Interviewer: What chemical problem does this site on 4a-hydroxytetrahydrobiopterin dehydratase, from Actinomycetota, pose for a binder?

Designer: It is a helical surface where alanines, a leucine and phenylalanines lie among arginines and glutamates. A binder has to cover the nonpolar part while leaving the charged groups with partners or access to water.

Interviewer: Here is the target: MTRPQLASAEELDHWLLTHPKWKLVAGHLLLECSVPYRVSGALAAASVALADEIDHHPIMTIGFDSLRIEMWTHDKGGITELDFQLATFMDEFLATRR

And here is the starting design, an 88-residue minibinder: MSEENKEIDIESKFKLGGNDSEMTVRMTNDEAKVDLKVENEDDYYDFLEVGTISLFKALRKRKSLKESIKFLFKFFSALRKAYEEQQQ

The predicted pose of the binder on its target:
Amino acid sequence: MTRPQLASAEELDHWLLTHPKWKLVAGHLLLECSVPYRVSGALAAASVALADEIDHHPIMTIGFDSLRIEMWTHDKGGITELDFQLATFMDEFLATRR
Amino acid sequence: MSEENKEIDIESKFKLGGNDSEMTVRMTNDEAKVDLKVENEDDYYDFLEVGTISLFKALRKRKSLKESIKFLFKFFSALRKAYEEQQQ
């Protein structure tokens, strides 16, 4: 059984540099962006299987043309590999319109 | 020697009811290819959604979680390229 550990400050800084749309706010990974409602809905539906498999779920706030995604590992008090994995997946999904 | 020696040869066809939009995804160990015909952007996002869900399930039967996600990223890239080519 693999237990997630808190990311080091170096690992977290590196991840944020390579994912510039995301920021760290009060110990949480946060993405806020403007996308069509349909895009936010597709992302939510497509993320279910991964989120359920790793037993780690984001908070998503979906508006007509806005999307807010927030995640952290509550029982560790910070960011773990589970957060990076979920956030990276969601970031790549959203990048389909580059 | 590794999980990469297992063959991936997936072909999936997707259609949306009520229009002519369709997507065919072919995925092998080396590449993902997407043939795409969409009538609008909503159908493109429909195919992105259903393609991700369906391919993830199929890949997870053959590959680890980490490897399955890597193949999904190949699908994302191939789908984006196919959509961009259709729009030109």
């Amino acid at each position: 059984m693999t237990r997630p550990q808190l990311a080091s400050a170096e690992e977290l800084d590196h991840w944020l540099l390579t994912h510039p749309k995301w920021k760290l706010v009060a110990g949480h990974l946060l993405l806020e962006c403007s996308v069509p409602y349909r895009v936010s809905g597709a992302l939510a539906a497509a993320s279910v299987a991964l989120a359920d498999e790793i037993d780690h779920h984001p908070i998503m706030t979906i508006g007509f043309d806005s999307l807010r995604i927030e995640m952290w590992t509550h029982d560790k008090g910070g960011i773990t590999e589970l957060d990076f994995q979920l956030a990276t997946f969601m970031d790549e999904f959203l990048a389909t319109r580059r | 020697m590794s999980e990469e020696n297992k063959e991936i040869d997936i072909e999936s066809k997707f259609k949306l009811g009520g229009n002519d939009s369709e997507m065919t995804v072919r995925m092998t160990n080396d590449e993902a290819k997407v043939d795409l015909k969409v009538e609008n952007e909503d159908d493109y996002y429909d195919f992105l959604e259903v393609g991700t869900i369906s391919l993830f399930k199929a890949l997870r039967k053959r590959k680890s979680l980490k490897e399955s996600i890597k193949f999904l990223f190949k699908f994302f890239s191939a789908l984006r390229k196919a959509y961009e080519e259709q729009q030109q």

How are its variants judged?

Designer: Each is compared with the parent, the best design so far. All structures and outcomes here are predictions, with no measured affinities behind them.

Interviewer: What does Y44F do in the binder's first helix?

Designer: It is expected to hurt badly. Y44 hydrogen-bonds to the backbone of target T96, and with phenylalanine the binder has no reliable placement. Only the hydroxyl is removed, which suggests that this bond helps anchor the helix.

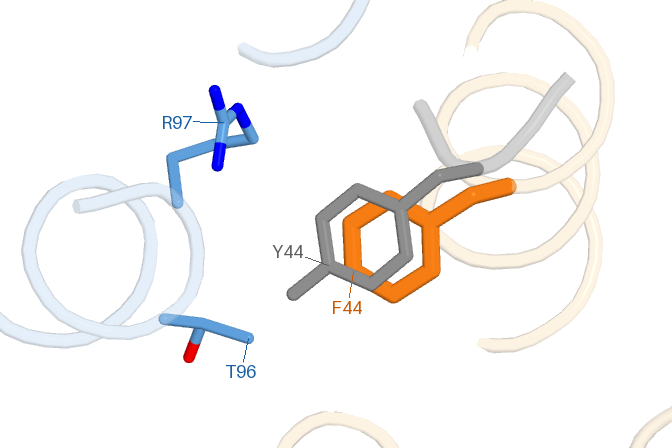
Y44F beside target T96 and R97, with the old side chain gray, the new one orange and target residues blue. These views use one predicted model apiece and draw its polar contacts as dashes; some don't hold up in repeat predictions, and the text doesn't count them.

Interviewer: How about D42Y, T52Y and R80T together?

Designer: That variant comes out far behind in the prediction. In the parent, D42 grazes target R38, T52 sits against target A46 and F89, and R80, on the second helix, hydrogen-bonds to the backbone of target A95 while touching T96 and R98. Tyrosine may crowd position 52, and threonine lacks arginine's reach, but the variant's docking is uncertain and no change can be blamed alone.

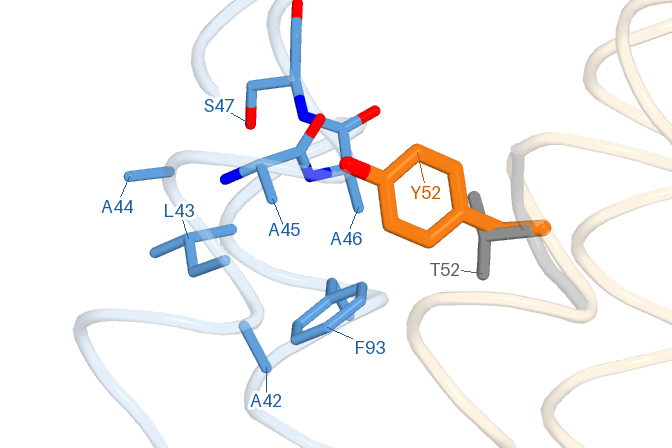
T52Y laid onto the parent's pose, near target residues including A42, A45, A46 and F93.

Interviewer: And D42L, L48G and I69R?

Designer: They make a much poorer predicted binder, with no dependable pose. The parent's L48 rests on target F93 and T96, and its I69 on target L50 and Q85. Glycine removes a side chain and loosens a helix, while arginine brings charge to a largely nonpolar contact. Either could be responsible, as could losing the acid near target R38.

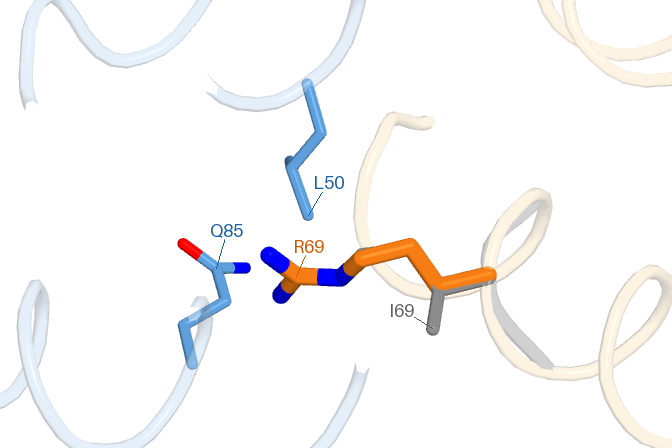
I69R laid onto the parent's pose, beside target L50 and Q85.

Interviewer: What happens with Y44H, L48A and E49P?

Designer: The variant is far inferior by the score, and its position on the target is unresolved. In the parent, E49 forms a salt bridge with target R38 and lies against A42 and A45. Proline removes that charge and tends to break helices. Histidine may also fall short of the target T96 backbone, and alanine would cover less of target F93.

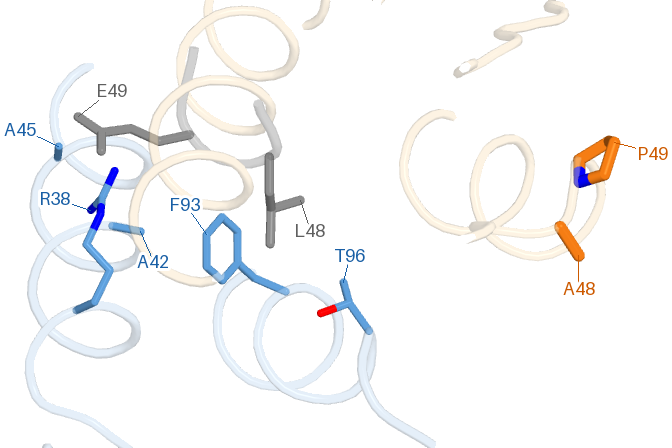
E49P and L48A laid onto the parent's pose, with target R38, A42, A45, F93 and T96.

Interviewer: What about F47L, K63L and S68T?

Designer: This variant comes out ahead in the prediction and becomes the parent. The positions lie in the first helix, a loop and the second helix, respectively, and none keeps contact with the target before or after. Elsewhere, binder T52 loses its contact with target F89. The helices may settle differently, but the contacts do not explain the gain.

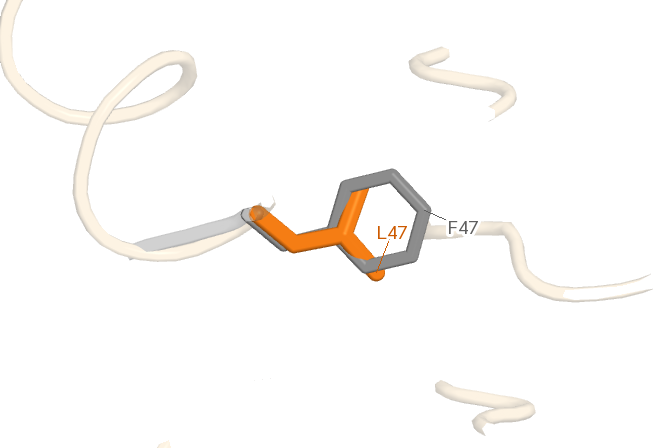
F47L, with no target residue close enough to draw.

Interviewer: How does Y45F fare?

Designer: It is a poorer predicted binder, so tyrosine stays. In this parent, Y45 on the first helix lies against target R38, V39 and R97. Phenylalanine keeps V39 and R97 but loses R38. The hydroxyl probably helps by extending the ring with a polar tip suited to those arginines.

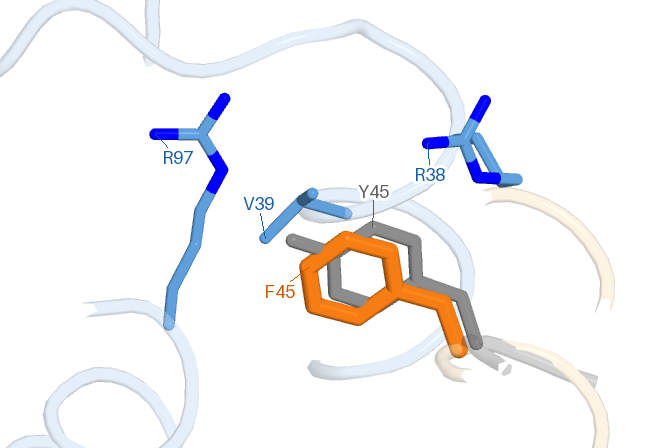
Y45F beside target R38, V39 and R97.

Interviewer: And L16A?

Designer: That change is expected to help, and it is carried forward. Position 16 is on the binder's first strand, where neither leucine nor alanine makes lasting contact with the target. The benefit belongs to this change alone, though its cause is unclear and may lie within the binder's own fold.

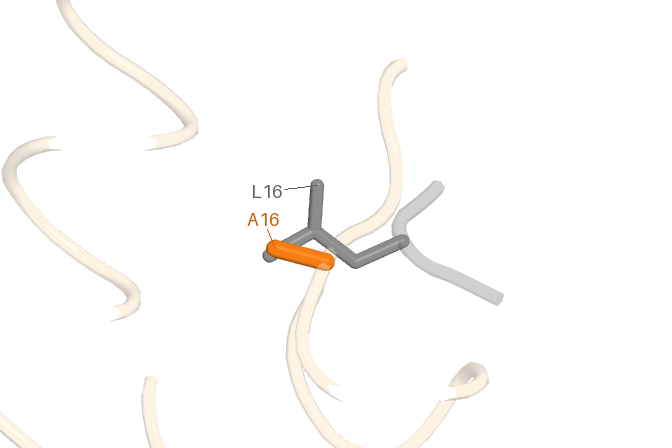
L16A, with no target residue near enough to show.

Interviewer: What do V38A and S77A do?

Designer: They leave the prediction about level, and the parent stays. Binder positions 38, in a loop, and 77, in the second helix, engage the target in neither version, so trimming them seems to cost the interface little.

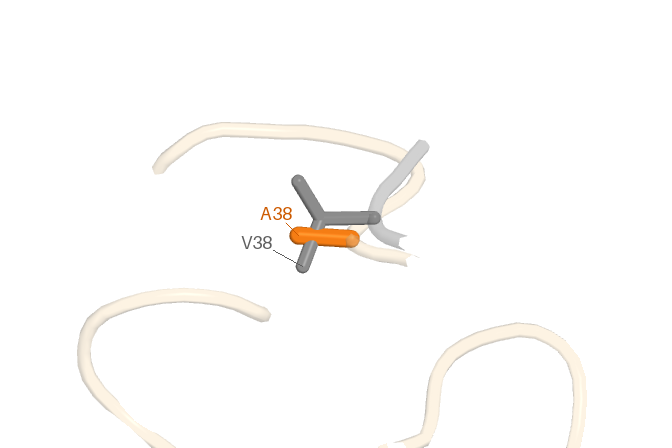
V38A, with no target residue within drawing range.

Interviewer: What of T52M, F73M and F76E?

Designer: Together they are expected to hurt severely, leaving no trustworthy docking. The parent's F73 lies against target T88, F89 and E92, and its F76 against target F89, E92, F93 and T96. Glutamate would put a negative charge beside those target rings and the acidic E92. Methionine gives up a flat face at binder position 73 and adds length at 52, opposite target A46. Any of these could contribute.

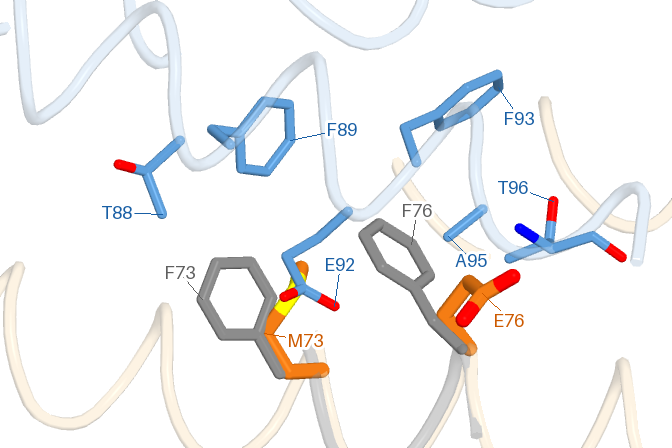
F76E and F73M laid onto the parent's pose, near target T88, F89, E92, F93 and T96.

Interviewer: And D46L, E49D and R60P?

Designer: By the score, that variant is far inferior, and it cannot be placed with confidence. Along the parent's first helix, D46 and E49 form salt bridges with target R38, and R60 pairs with target E53. Leucine removes a charge, aspartate shortens an acid's reach, and proline removes a charge while straining the helix. Lost pairing and a distorted backbone cannot be told apart here.

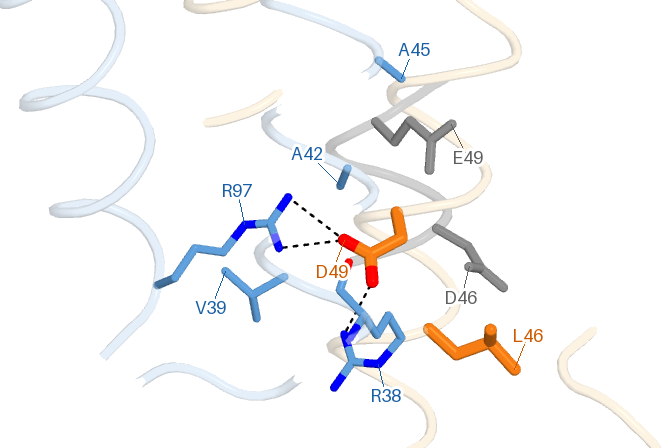
E49D and D46L with target R38, V39, A42, A45 and R97.

Interviewer: How do L65Y, I69T and R80D compare?

Designer: They fall far behind in the prediction, with no settled binding arrangement. The parent's L65 and I69 both cover target L50, also touching target E53 and Q85, respectively. Tyrosine may be too bulky there, and threonine too small and polar. Aspartate cannot donate the hydrogen bond that binder R80 makes to the target A95 backbone, although its share of the loss is unknown.

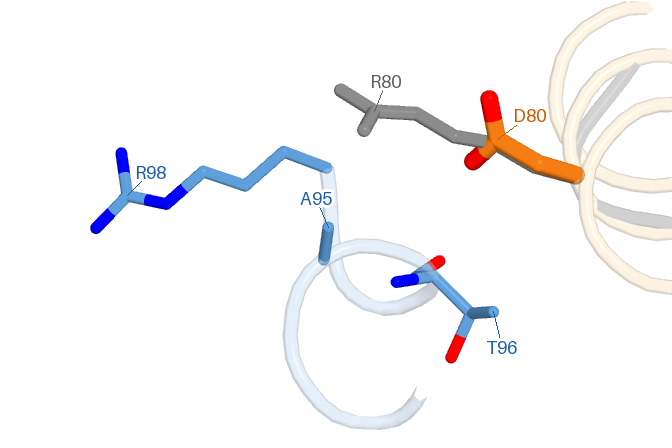
R80D laid onto the parent's pose, beside target A95, T96 and R98.

Interviewer: What happens with F71L and L79I?

Designer: The result is a better predicted binder, and both changes join the parent. These second-helix positions stay hydrophobic, with no persistent target contact in either form. An adjustment of the binder's internal packing is possible, but the interface offers no explanation.

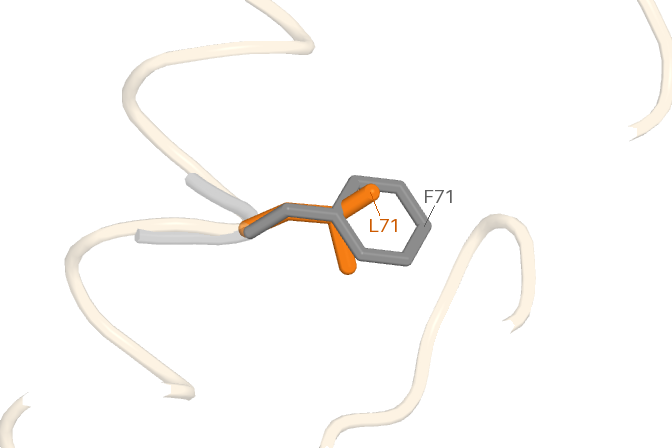
F71L, with no target residue close enough to appear.

Interviewer: How about F56V with F76Q?

Designer: That pair is expected to hurt greatly. F56, on the first helix, covers target A49 and L50, whereas valine touches target E53 instead. Q76 still meets target F89 and E92 and hydrogen-bonds to the F89 backbone, but loses target F93 and T96.

Other contacts shift too. Binder E41 and D42 gain salt bridges to target R97 and R38, respectively, while binder E49 loses its own. Binder Y45 leaves target R38, and binder L48 leaves target T96. The new polar contacts apparently fail to make up for what is lost.

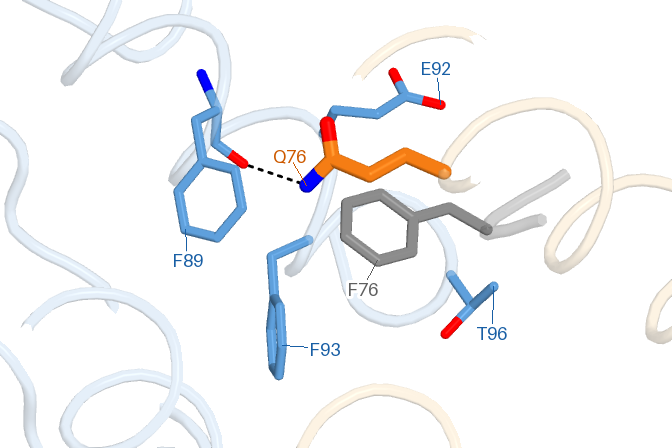
F76Q beside target F89, E92, F93 and T96.

Interviewer: And E4D with N5D?

Designer: The variant roughly ties with the parent by the score and is not kept. Both positions are in a loop near the binder's amino terminus, without regular target contact before or after, which probably explains the indifference.

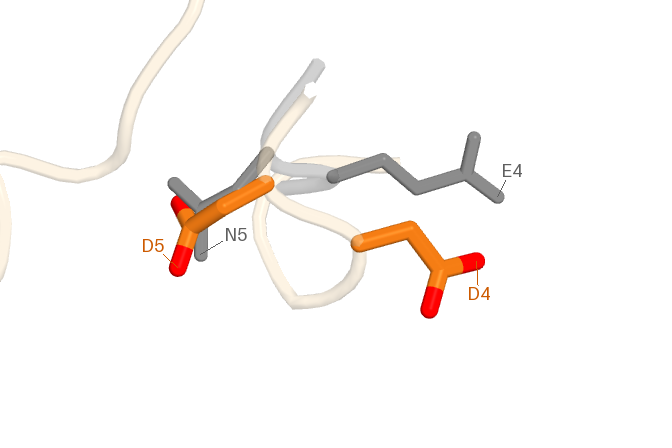
E4D and N5D, with no target residue near enough to draw.

Interviewer: What does F73P do?

Designer: It gives a much poorer predicted binder. Proline keeps the contact with target E92 but loses T88 and F89. Binder L72 now touches target F89, and binder Y45 gains a hydrogen bond to target R97, without rescuing the variant. The cause could be the missing ring, proline's disturbance of the second helix, or both.

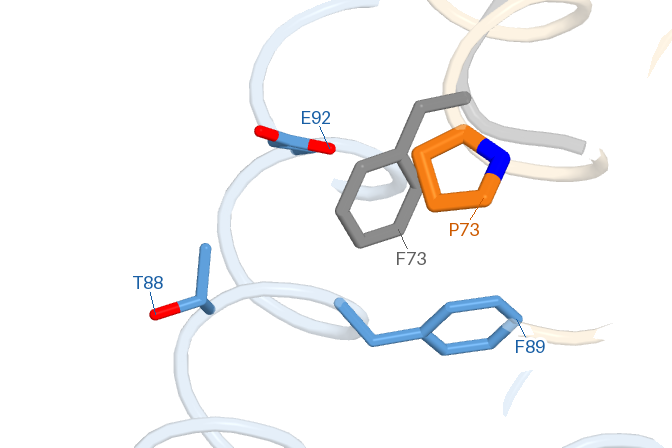
F73P beside target T88, F89 and E92.

Interviewer: What about G18K?

Designer: It is expected to make little difference, so the parent stays. Neither residue holds a contact with the target from this binder loop, and the added charge appears to find no partner there.

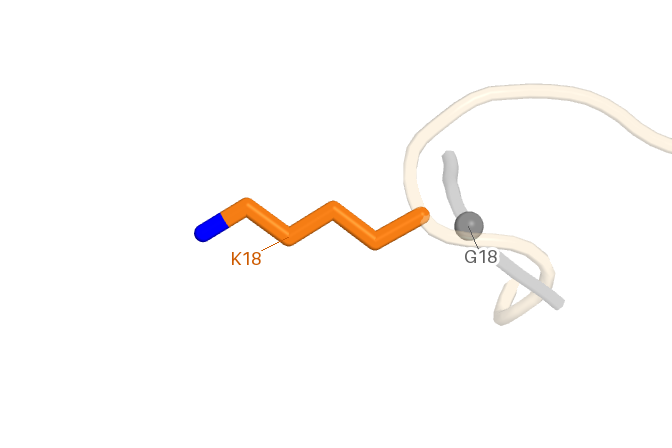
G18K, with no target residue close enough to show.

Interviewer: Which design is best overall?

Designer: The one carrying L16A, F47L, K63L, S68T, F71L and L79I, which comes out far ahead of the start in the prediction and has a confidently modelled interface. None of those changes is in sustained contact with the target.

Its sequence is: MSEENKEIDIESKFKAGGNDSEMTVRMTNDEAKVDLKVENEDDYYDLLEVGTISLFKALRKRLSLKETIKLLFKFFSAIRKAYEEQQQ

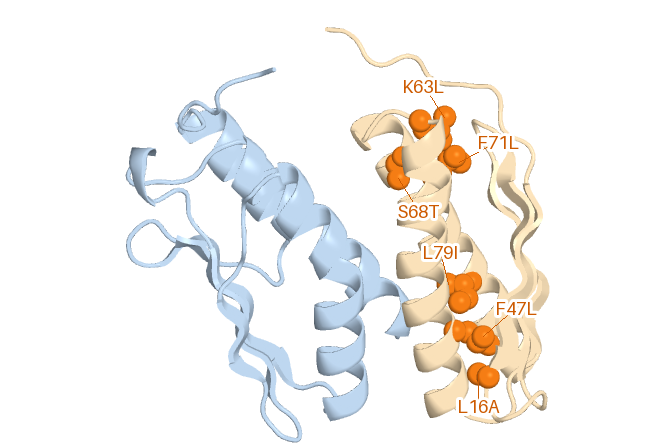
The final complex, with the target pale blue, the binder pale orange and side chains that differ from the start as orange spheres.

Interviewer: So what does this target want from a binder?

Designer: The predictions favor two helices presenting a nonpolar center. Binder F73, F76 and L48 cover the target patch around F89 and F93, while binder F56, L65 and I69 surround target L50. A compact T52 and a nonpolar I53 on the binder face target A46 and A45.

Around that center, they favor matched polar groups: acids at binder 46 and 49 for target R38, arginine at 60 for target E53, and the donors Y44 and R80 for the target backbone at T96 and A95. Tyrosine is preferred over phenylalanine at both 44 and 45. Only those two interface positions and 73 are tested singly, so the others are less certain.

The predictions disfavor prolines in the helices, smaller or charged side chains in the center, and probably extra bulk at 52. They favor keeping the contacting side chains and seeking gains in the rest of the binder's fold.